# Editing a minibinder against the transcriptional activator of the cad operon

The target is the transcriptional activator of the cad operon from Vibrio ishigakensis, possibly just one domain of it.

Target sequence: MKNQKVQFRIDEWLFVPYEDKFILHGETIVIDNRLSKLFHFLCENPDIVFSRDELINEVWNGSILSDQVITQAIFELRKILKQHGNHPYGYIVTVPKRGYKLDATVERIIEPAKGLLRVSSKKKSSSNC

Starting binder: NKEKELEYLYAELKFLRESFDYFKYQYKKNGGKTMSKAEFEKIKAEFIEEIDELEKEISELLQ

Modelled complex:
């Protein structure tokens, strides 16, 4: 019923998970849905460490994936972030014996439902007492 | 097979080394305020151990 579409701002990036894309400096970068789902989960949980098994369960509903597939997904996502961002270590860091976390300040933006009509001026001069 | 598996292991090793560098950088930047020296040395040892284990795994595949 109410479908609020979330976006995330990380540094100069705007991540739009429901469209599988990043926006940076007016440029749109489309990514694989698999990577988009992973990054969306990490953006909802910044600075929290997740094991490979936890990521499989939370992001892909316990689908049968090997540790190599998860490692590849993290590597590909980190490569994209490093190529287009300025984080010296690619935003996603490994915590030994435990897993991975997103090391970034993340601003969660909820996009309100869009109106049907073209905007008319809503700026009415009214004096409030 | 073997070449693809090595590719994954080298990527993980690179990832682990970069994370270790960042961990050390953060500790120096924060002056130990967020973590005791004992905690830092423990996690540092864990990084070194995992790097060594991964390097051994790669070496065994190259044989």
């Amino acid at each position: 019923m109410k479908n609020q579409k979330v976006q995330f701002r990380i540094d100069e990036w705007l991540f739009v998970p429901y469209e599988d894309k990043f926006i940076l400096h007016g440029e749109t970068i489309v990514i694989d849905n698999r990577l988009s789902k992973l990054f969306h989960f990490l953006c909802e949980n910044p600075d929290i460490v997740f094991s490979r098994d936890e990521l499989i369960n939370e992001v892909w509903n316990g689908s049968i994936l090997s540790d190599q597939v998860i490692t590849q997904a993290i590597f590909e996502l980190r490569k994209i972030l490093k190529q287009h961002g300025n984080h010296p270590y690619g935003y996603i860091v490994t915590v030994p014996k435990r897993g991975y976390k997103l090391d970034a300040t993340v601003e969660r933006i909820i996009e309100p439902a869009k109106g049907l009509l073209r905007v008319s001026s809503k700026k009415k001069s009214s004096s409030n007492c | 097979n073997k070449e693809k598996e090595l590719e994954y292991l080298y990527a993980e090793l690179k990832f682990l080394r970069e994370s270790f560098d960042y961990f050390k950088y953060q500790y120096k930047k924060n002056g130990g305020k967020t973590m005791s020296k004992a905690e830092f040395e423990k996690i540092k040892a864990e990084f070194i151990e995992e790097i060594d284990e991964l390097e051994k795994e790669i070496s065994e595949l190259l044989q």

Every structure here is predicted, and every verdict on binding is computed from it rather than measured.

## 1. E18R and Q26S

What do E18R and Q26S do in the binder's first helix?

Result: The mutant ranks worse, so the starting design remains the incumbent. Binder Glu18 forms salt bridges with target Arg78 and Lys82, whereas the mutant cannot be placed reliably. Arginine probably repels those positive residues, though Q26S may contribute.

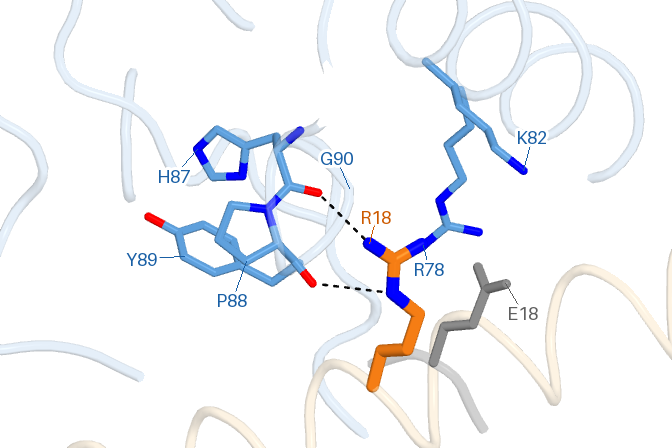
E18R beside target Arg78, Lys82 and Tyr89, with the old side chain gray, the new one orange and target residues blue. These views use one predicted model apiece and draw its polar contacts as dashes; some don't hold up in repeat predictions, and the text doesn't count them.

## 2. E46D and E50H

How does the second helix take E46D and E50H?

Result: This pair ranks better and is carried forward. Both positions still lie against target Pro96 and Lys97. The binder shifts, and its Glu12 trades target Arg52, Thr71 and Tyr100 for Arg78 and Thr94. Neither edit can be credited alone.

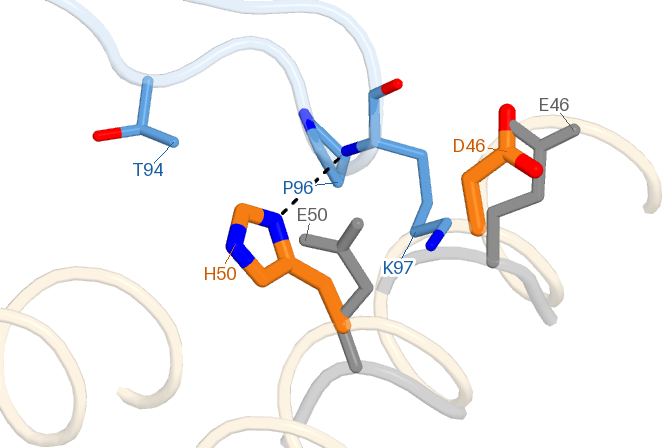
E46D and E50H with target Thr94, Pro96 and Lys97.

## 3. Y8T, Y22I, H50W and E53Y

What follows from Y8T and Y22I in the first helix, with H50W and E53Y in the second?

Result: Predicted binding is far worse, with no dependable placement. The edits remove the rings that meet target Phe75 and Tyr89, along with a salt bridge to target Lys97. Any of these losses could matter.

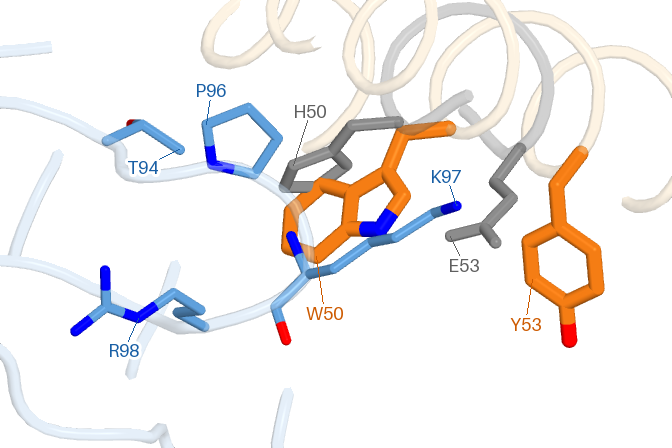
H50W and E53Y near target Pro96, Lys97 and Arg98.

## 4. Y8L

How does Y8L fare by itself?

Result: It ranks worse. Binder Tyr8 hydrogen-bonds to target Gln72 and rests against Phe75, while leucine keeps only the packing with Gln72, and the binder shifts. Losing the hydroxyl and ring plausibly costs something in this setting.

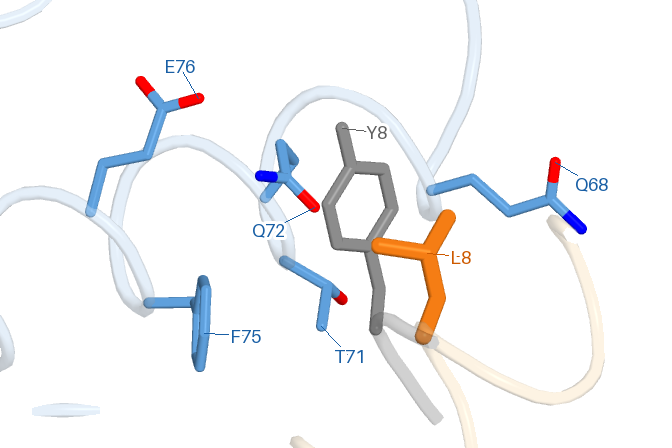
Y8L among target Gln68, Thr71, Gln72 and Phe75.

## 5. A11S, F15Y and H50D

What if A11S and F15Y add hydroxyls to the first helix, alongside H50D?

Result: The mutant is predicted to bind worse. Binder Tyr15 gains hydrogen bonds to the backbone of target Tyr89 and Ile92 but leaves Thr94, and binder Glu53 stops packing against target Lys97. Extra hydrogen bonds do not guarantee a better rank.

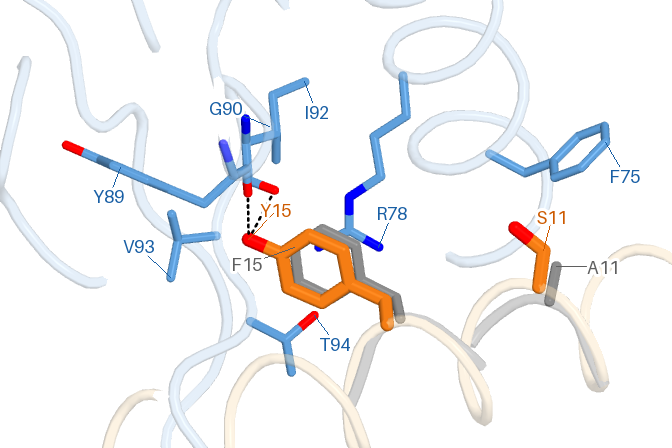
F15Y and A11S with target Phe75, Arg78, Tyr89 and Ile92.

## 6. Y8N, D46S, F47Y and E53L

Where do Y8N, D46S, F47Y and E53L leave the design?

Result: It ranks far worse, and its position on the target is uncertain. The binder gives up the Tyr8 ring and two acids near target Lys97, which may weaken the hold of both helices.

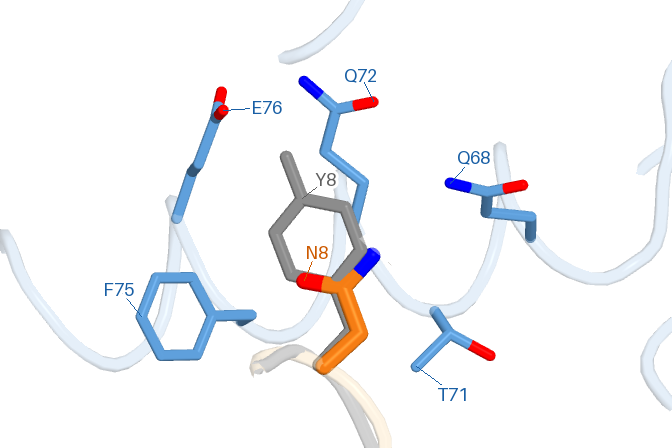
Y8N laid onto the earlier design's pose, near target Gln72 and Phe75.

## 7. Y8L, F15Y and A45Q

What happens when Y8L and F15Y join A45Q?

Result: The combination ranks better and becomes the incumbent. Binder Leu8 now reaches both Gln72 and Phe75 of the target, and binder Tyr15 lies against target Arg78 and Tyr89. Binder Lys4 and Glu12 gain hydrogen bonds to target Gln72 and Tyr100, respectively, while binder Gln45 makes no lasting contact. Since Y8L alone ranks worse, its value seems to depend on the accompanying edits.

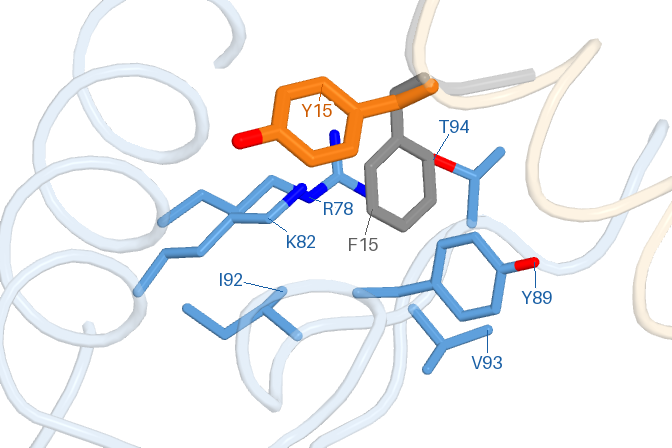
F15Y beside target Arg78, Lys82 and Tyr89.

## 8. E12P and E53M

What comes of replacing a glutamate in each helix, through E12P and E53M?

Result: The mutant ranks far worse and has no trustworthy pose. In the incumbent, Glu12 pairs with target Arg52 and hydrogen-bonds to Tyr100, while binder Glu53 pairs with target Lys97. Both charges disappear, and proline probably also distorts the helix.

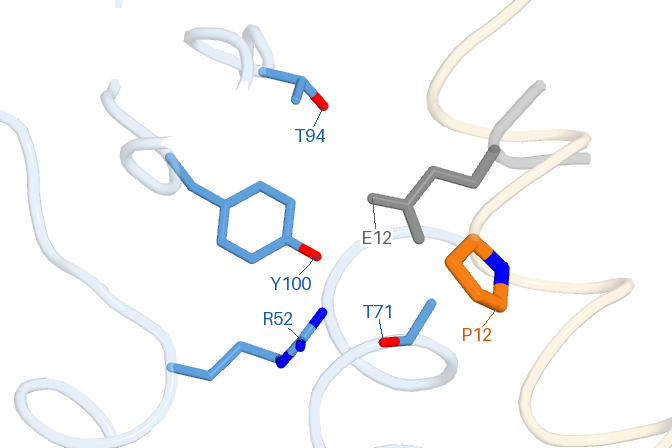
E12P with target Arg52, Thr71, Thr94 and Tyr100.

## 9. K4H and F47Q

How do K4H and F47Q compare with the incumbent?

Result: They rank far worse. Binder His4 retains the hydrogen bond to target Gln72, and binder Gln47 still meets target Pro96. Binder Leu8 loses target Phe75, but the contacts hardly explain so large a drop.

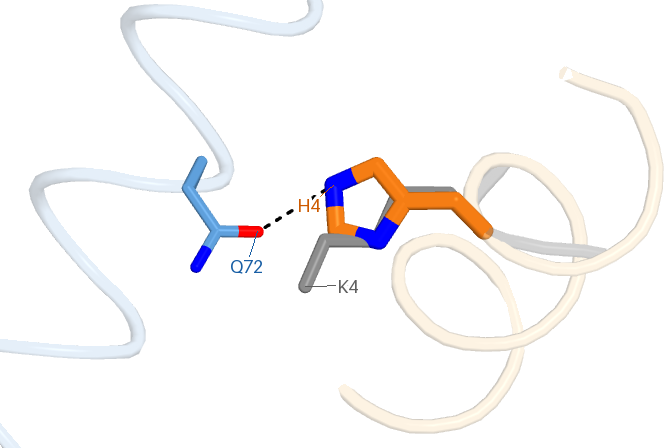
K4H next to target Gln72.

## 10. E5D, Y15L, Y22H and F47I

What is the effect of E5D, Y15L, Y22H and F47I together?

Result: The design is predicted to bind far worse, without a convincing placement. Binder Glu5, Tyr15, Tyr22 and Phe47 collectively touch target Gln68, Arg78, Tyr89 and Pro96. Their smaller replacements may fit that surface poorly.

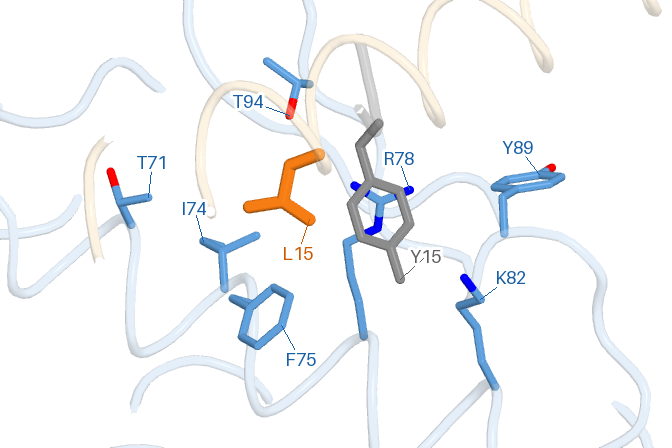
Y15L among target Phe75, Arg78 and Tyr89.

## 11. Y15L, E18L, S19K and F47K

How does the binder respond to Y15L, E18L, S19K and F47K?

Result: It ranks far worse, and no reliable complex emerges. The rings facing target Arg78 and Pro96 are gone, and the added lysines may be unwelcome at a site already rich in positive charge.

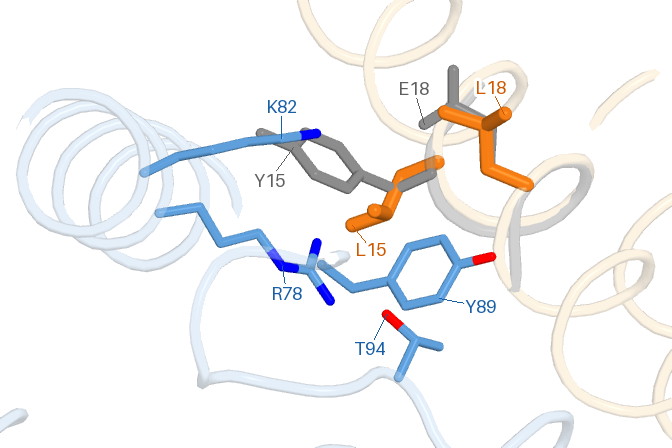
Y15L and E18L laid onto the earlier design's pose, near target Arg78, Lys82 and Tyr89.

## 12. H50D

What does H50D do alone?

Result: Predicted binding is worse. Like histidine, binder Asp50 touches target Pro96 and hydrogen-bonds to the Lys97 backbone, but its charge brings no salt bridge. The cost may lie elsewhere: binder Lys4 and Glu12 lose hydrogen bonds and Glu53 loses packing, although binder Tyr15 gains a hydrogen bond to target Arg78.

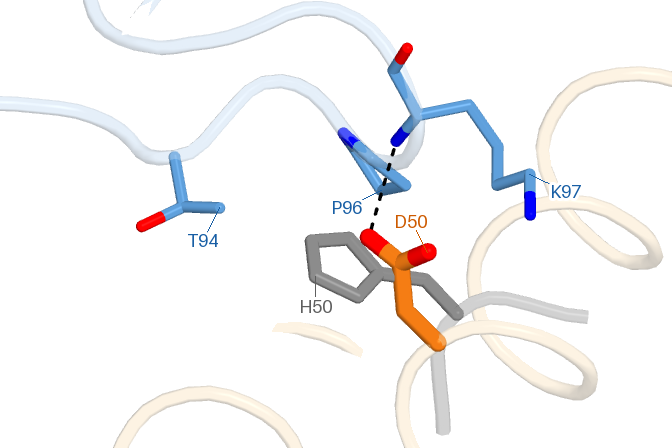
H50D with target Thr94, Pro96 and Lys97.

## 13. L8N, E49Q and E53D

Where does a mutant with L8N, E49Q and E53D rank?

Result: It ranks far worse and cannot be positioned with confidence. Polar asparagine likely suits target Phe75 less than leucine does. The other edits neutralize one salt-bridge partner of target Lys97 and shorten another, so the cause is unresolved.

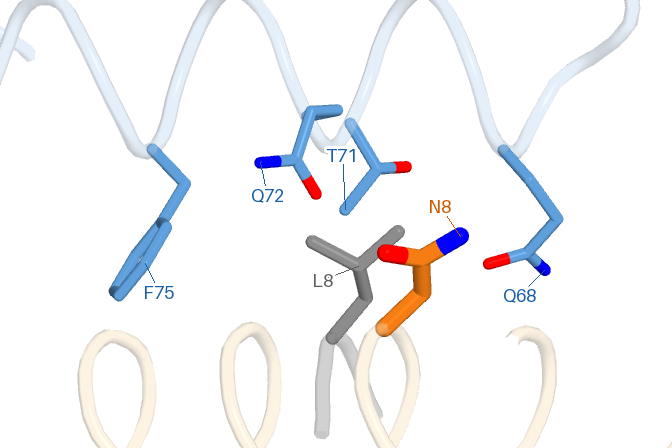
L8N near target Thr71, Gln72 and Phe75.

## 14. Y22R

What changes when Y22R swaps a ring for a positive charge?

Result: The rank is about the same, and the incumbent stays. Binder Arg22 still lies against target Tyr89, suggesting that its long side chain can stand in for the ring. Binder Lys4 loses its hydrogen bond to target Gln72.

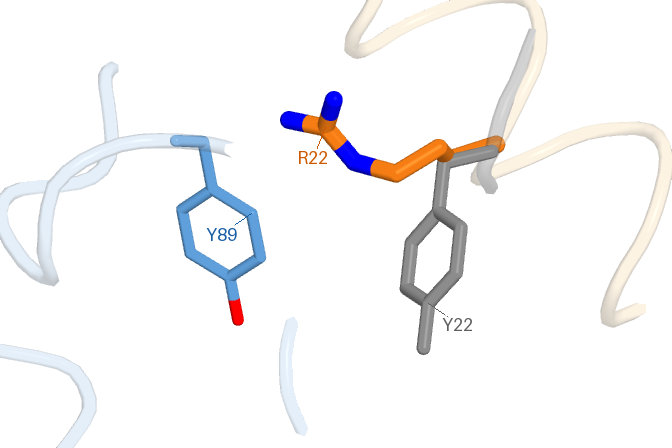
Y22R beside target Tyr89.

## 15. Y22R, F23L and H50D

How do Y22R, F23L and H50D fare as a group?

Result: The group ranks worse. Binder positions 22 and 50 keep their contacts, and position 23 has no steady partner before or after. As with H50D alone, binder Glu53 loses its packing against target Lys97, and binder Asp50 forms no salt bridge.

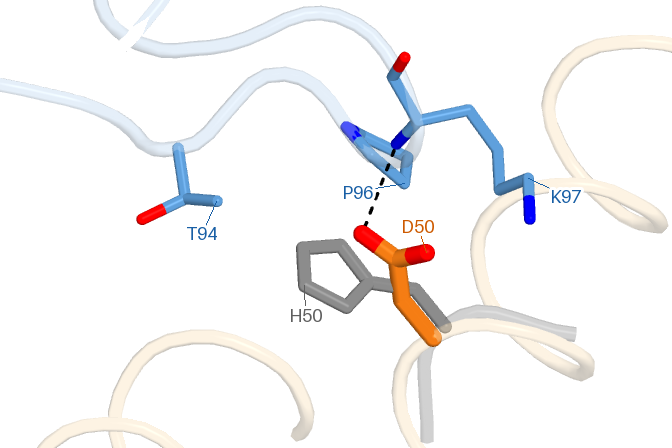
H50D near target Thr94, Pro96 and Lys97.

## 16. A11S, E18L, Y22R and H50D

And how do A11S, E18L, Y22R and H50D fare?

Result: This mutant is predicted to bind better, and all four edits are kept. Binder Arg22 and Asp50 now form salt bridges with target Asp103 and Lys97, respectively, and binder Glu12 adds one with target Arg78. Binder Ser11 stays against target Phe75, while binder Leu18 only grazes target Pro88 and Tyr89. The new charge pairs may offset Glu53's lost packing, but no single edit is isolated.

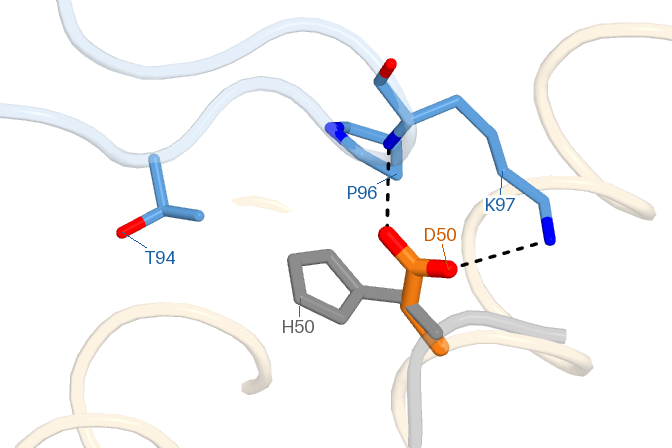
H50D alongside target Thr94, Pro96 and Lys97.

## 17. R22V and F47N

What do R22V and F47N do to this incumbent?

Result: The mutant ranks about level and is not adopted. Binder Val22 keeps target Tyr89 but cannot pair with Asp103, and binder Asn47 still touches target Pro96. New packing by binder Ser19 and Asp21 may compensate.

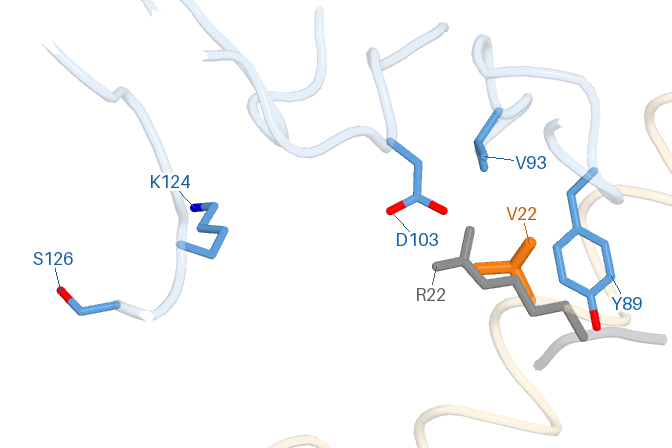
R22V with target Tyr89, Val93 and Asp103.

## 18. T34N

How does T34N, in the binder's loop, affect the ranking?

Result: It makes little difference, and the incumbent stands. Neither threonine nor asparagine contacts the target consistently, which probably explains the tie.

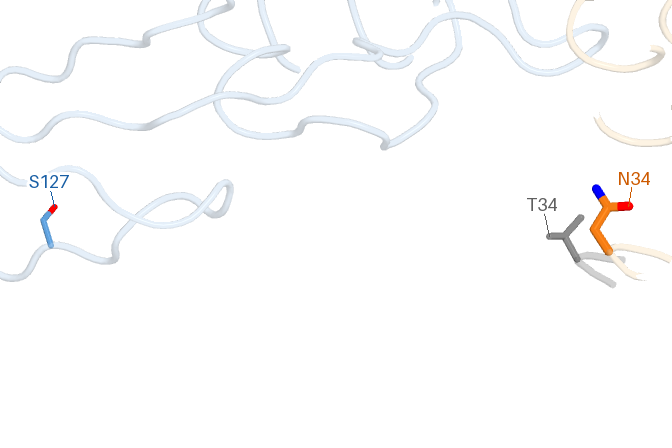
T34N with target Ser127.

## 19. S19A

What happens when S19A removes a hydroxyl from the first helix?

Result: The mutant ranks better and takes over. Binder Ser19 hydrogen-bonds to the backbone of target Thr94, whereas alanine merely brushes Val93 and Thr94, and binder Leu16 loses target Pro96. These contacts do not explain the gain, though alanine's preference for helices might.

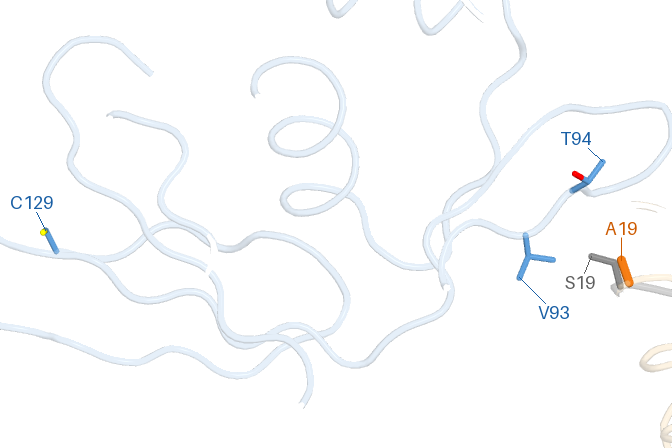
S19A beside target Val93 and Thr94.

## What this target wants

The best design comes from mutant 19 and ranks far better than the start. It carries Y8L, A11S, F15Y, E18L, S19A, Y22R, A45Q, E46D and E50D, the last by way of histidine.

Final binder: NKEKELELLYSELKYLRLAFDRFKYQYKKNGGKTMSKAEFEKIKQDFIEDIDELEKEISELLQ

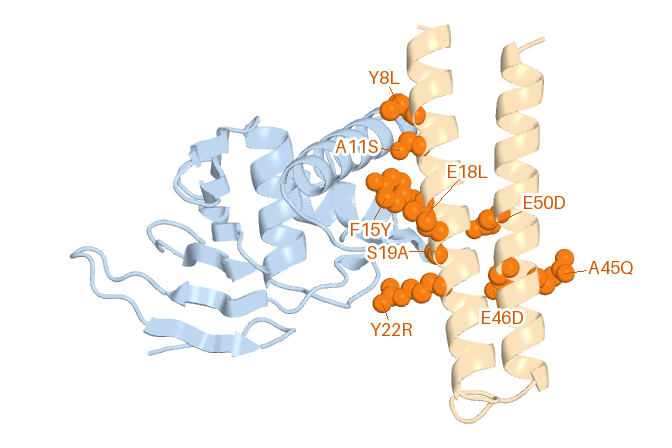
The final complex, with the target pale blue, the binder pale orange and side chains that differ from the start as orange spheres.

On the binder's first helix, the predictions favor an acid at position 12, where glutamate pairs with target Arg52 and Arg78 and hydrogen-bonds to Tyr100. Around it, binder Leu8 and the small Ser11 cover target Phe75, aromatic Tyr15 meets target Arg78, and Leu16 meets target Thr94. Alanine is preferred to serine at binder position 19. Position 22 accepts varied side chains against target Tyr89, and arginine there can also reach Asp103.

On the second helix, they favor acids around target Lys97, supplied by binder Asp46, Glu49 and Asp50, although Asp50 ranks better only in one combination. Binder Phe47 rests on target Pro96, but asparagine is tolerated alongside R22V.

The predictions disfavor mutants with a small polar residue at binder position 8, proline at 12, leucine at 15, positive charge at 18 or 19, or a replacement for Glu53. Each of these comes bundled with other edits, so they are best treated as cautions rather than proven causes.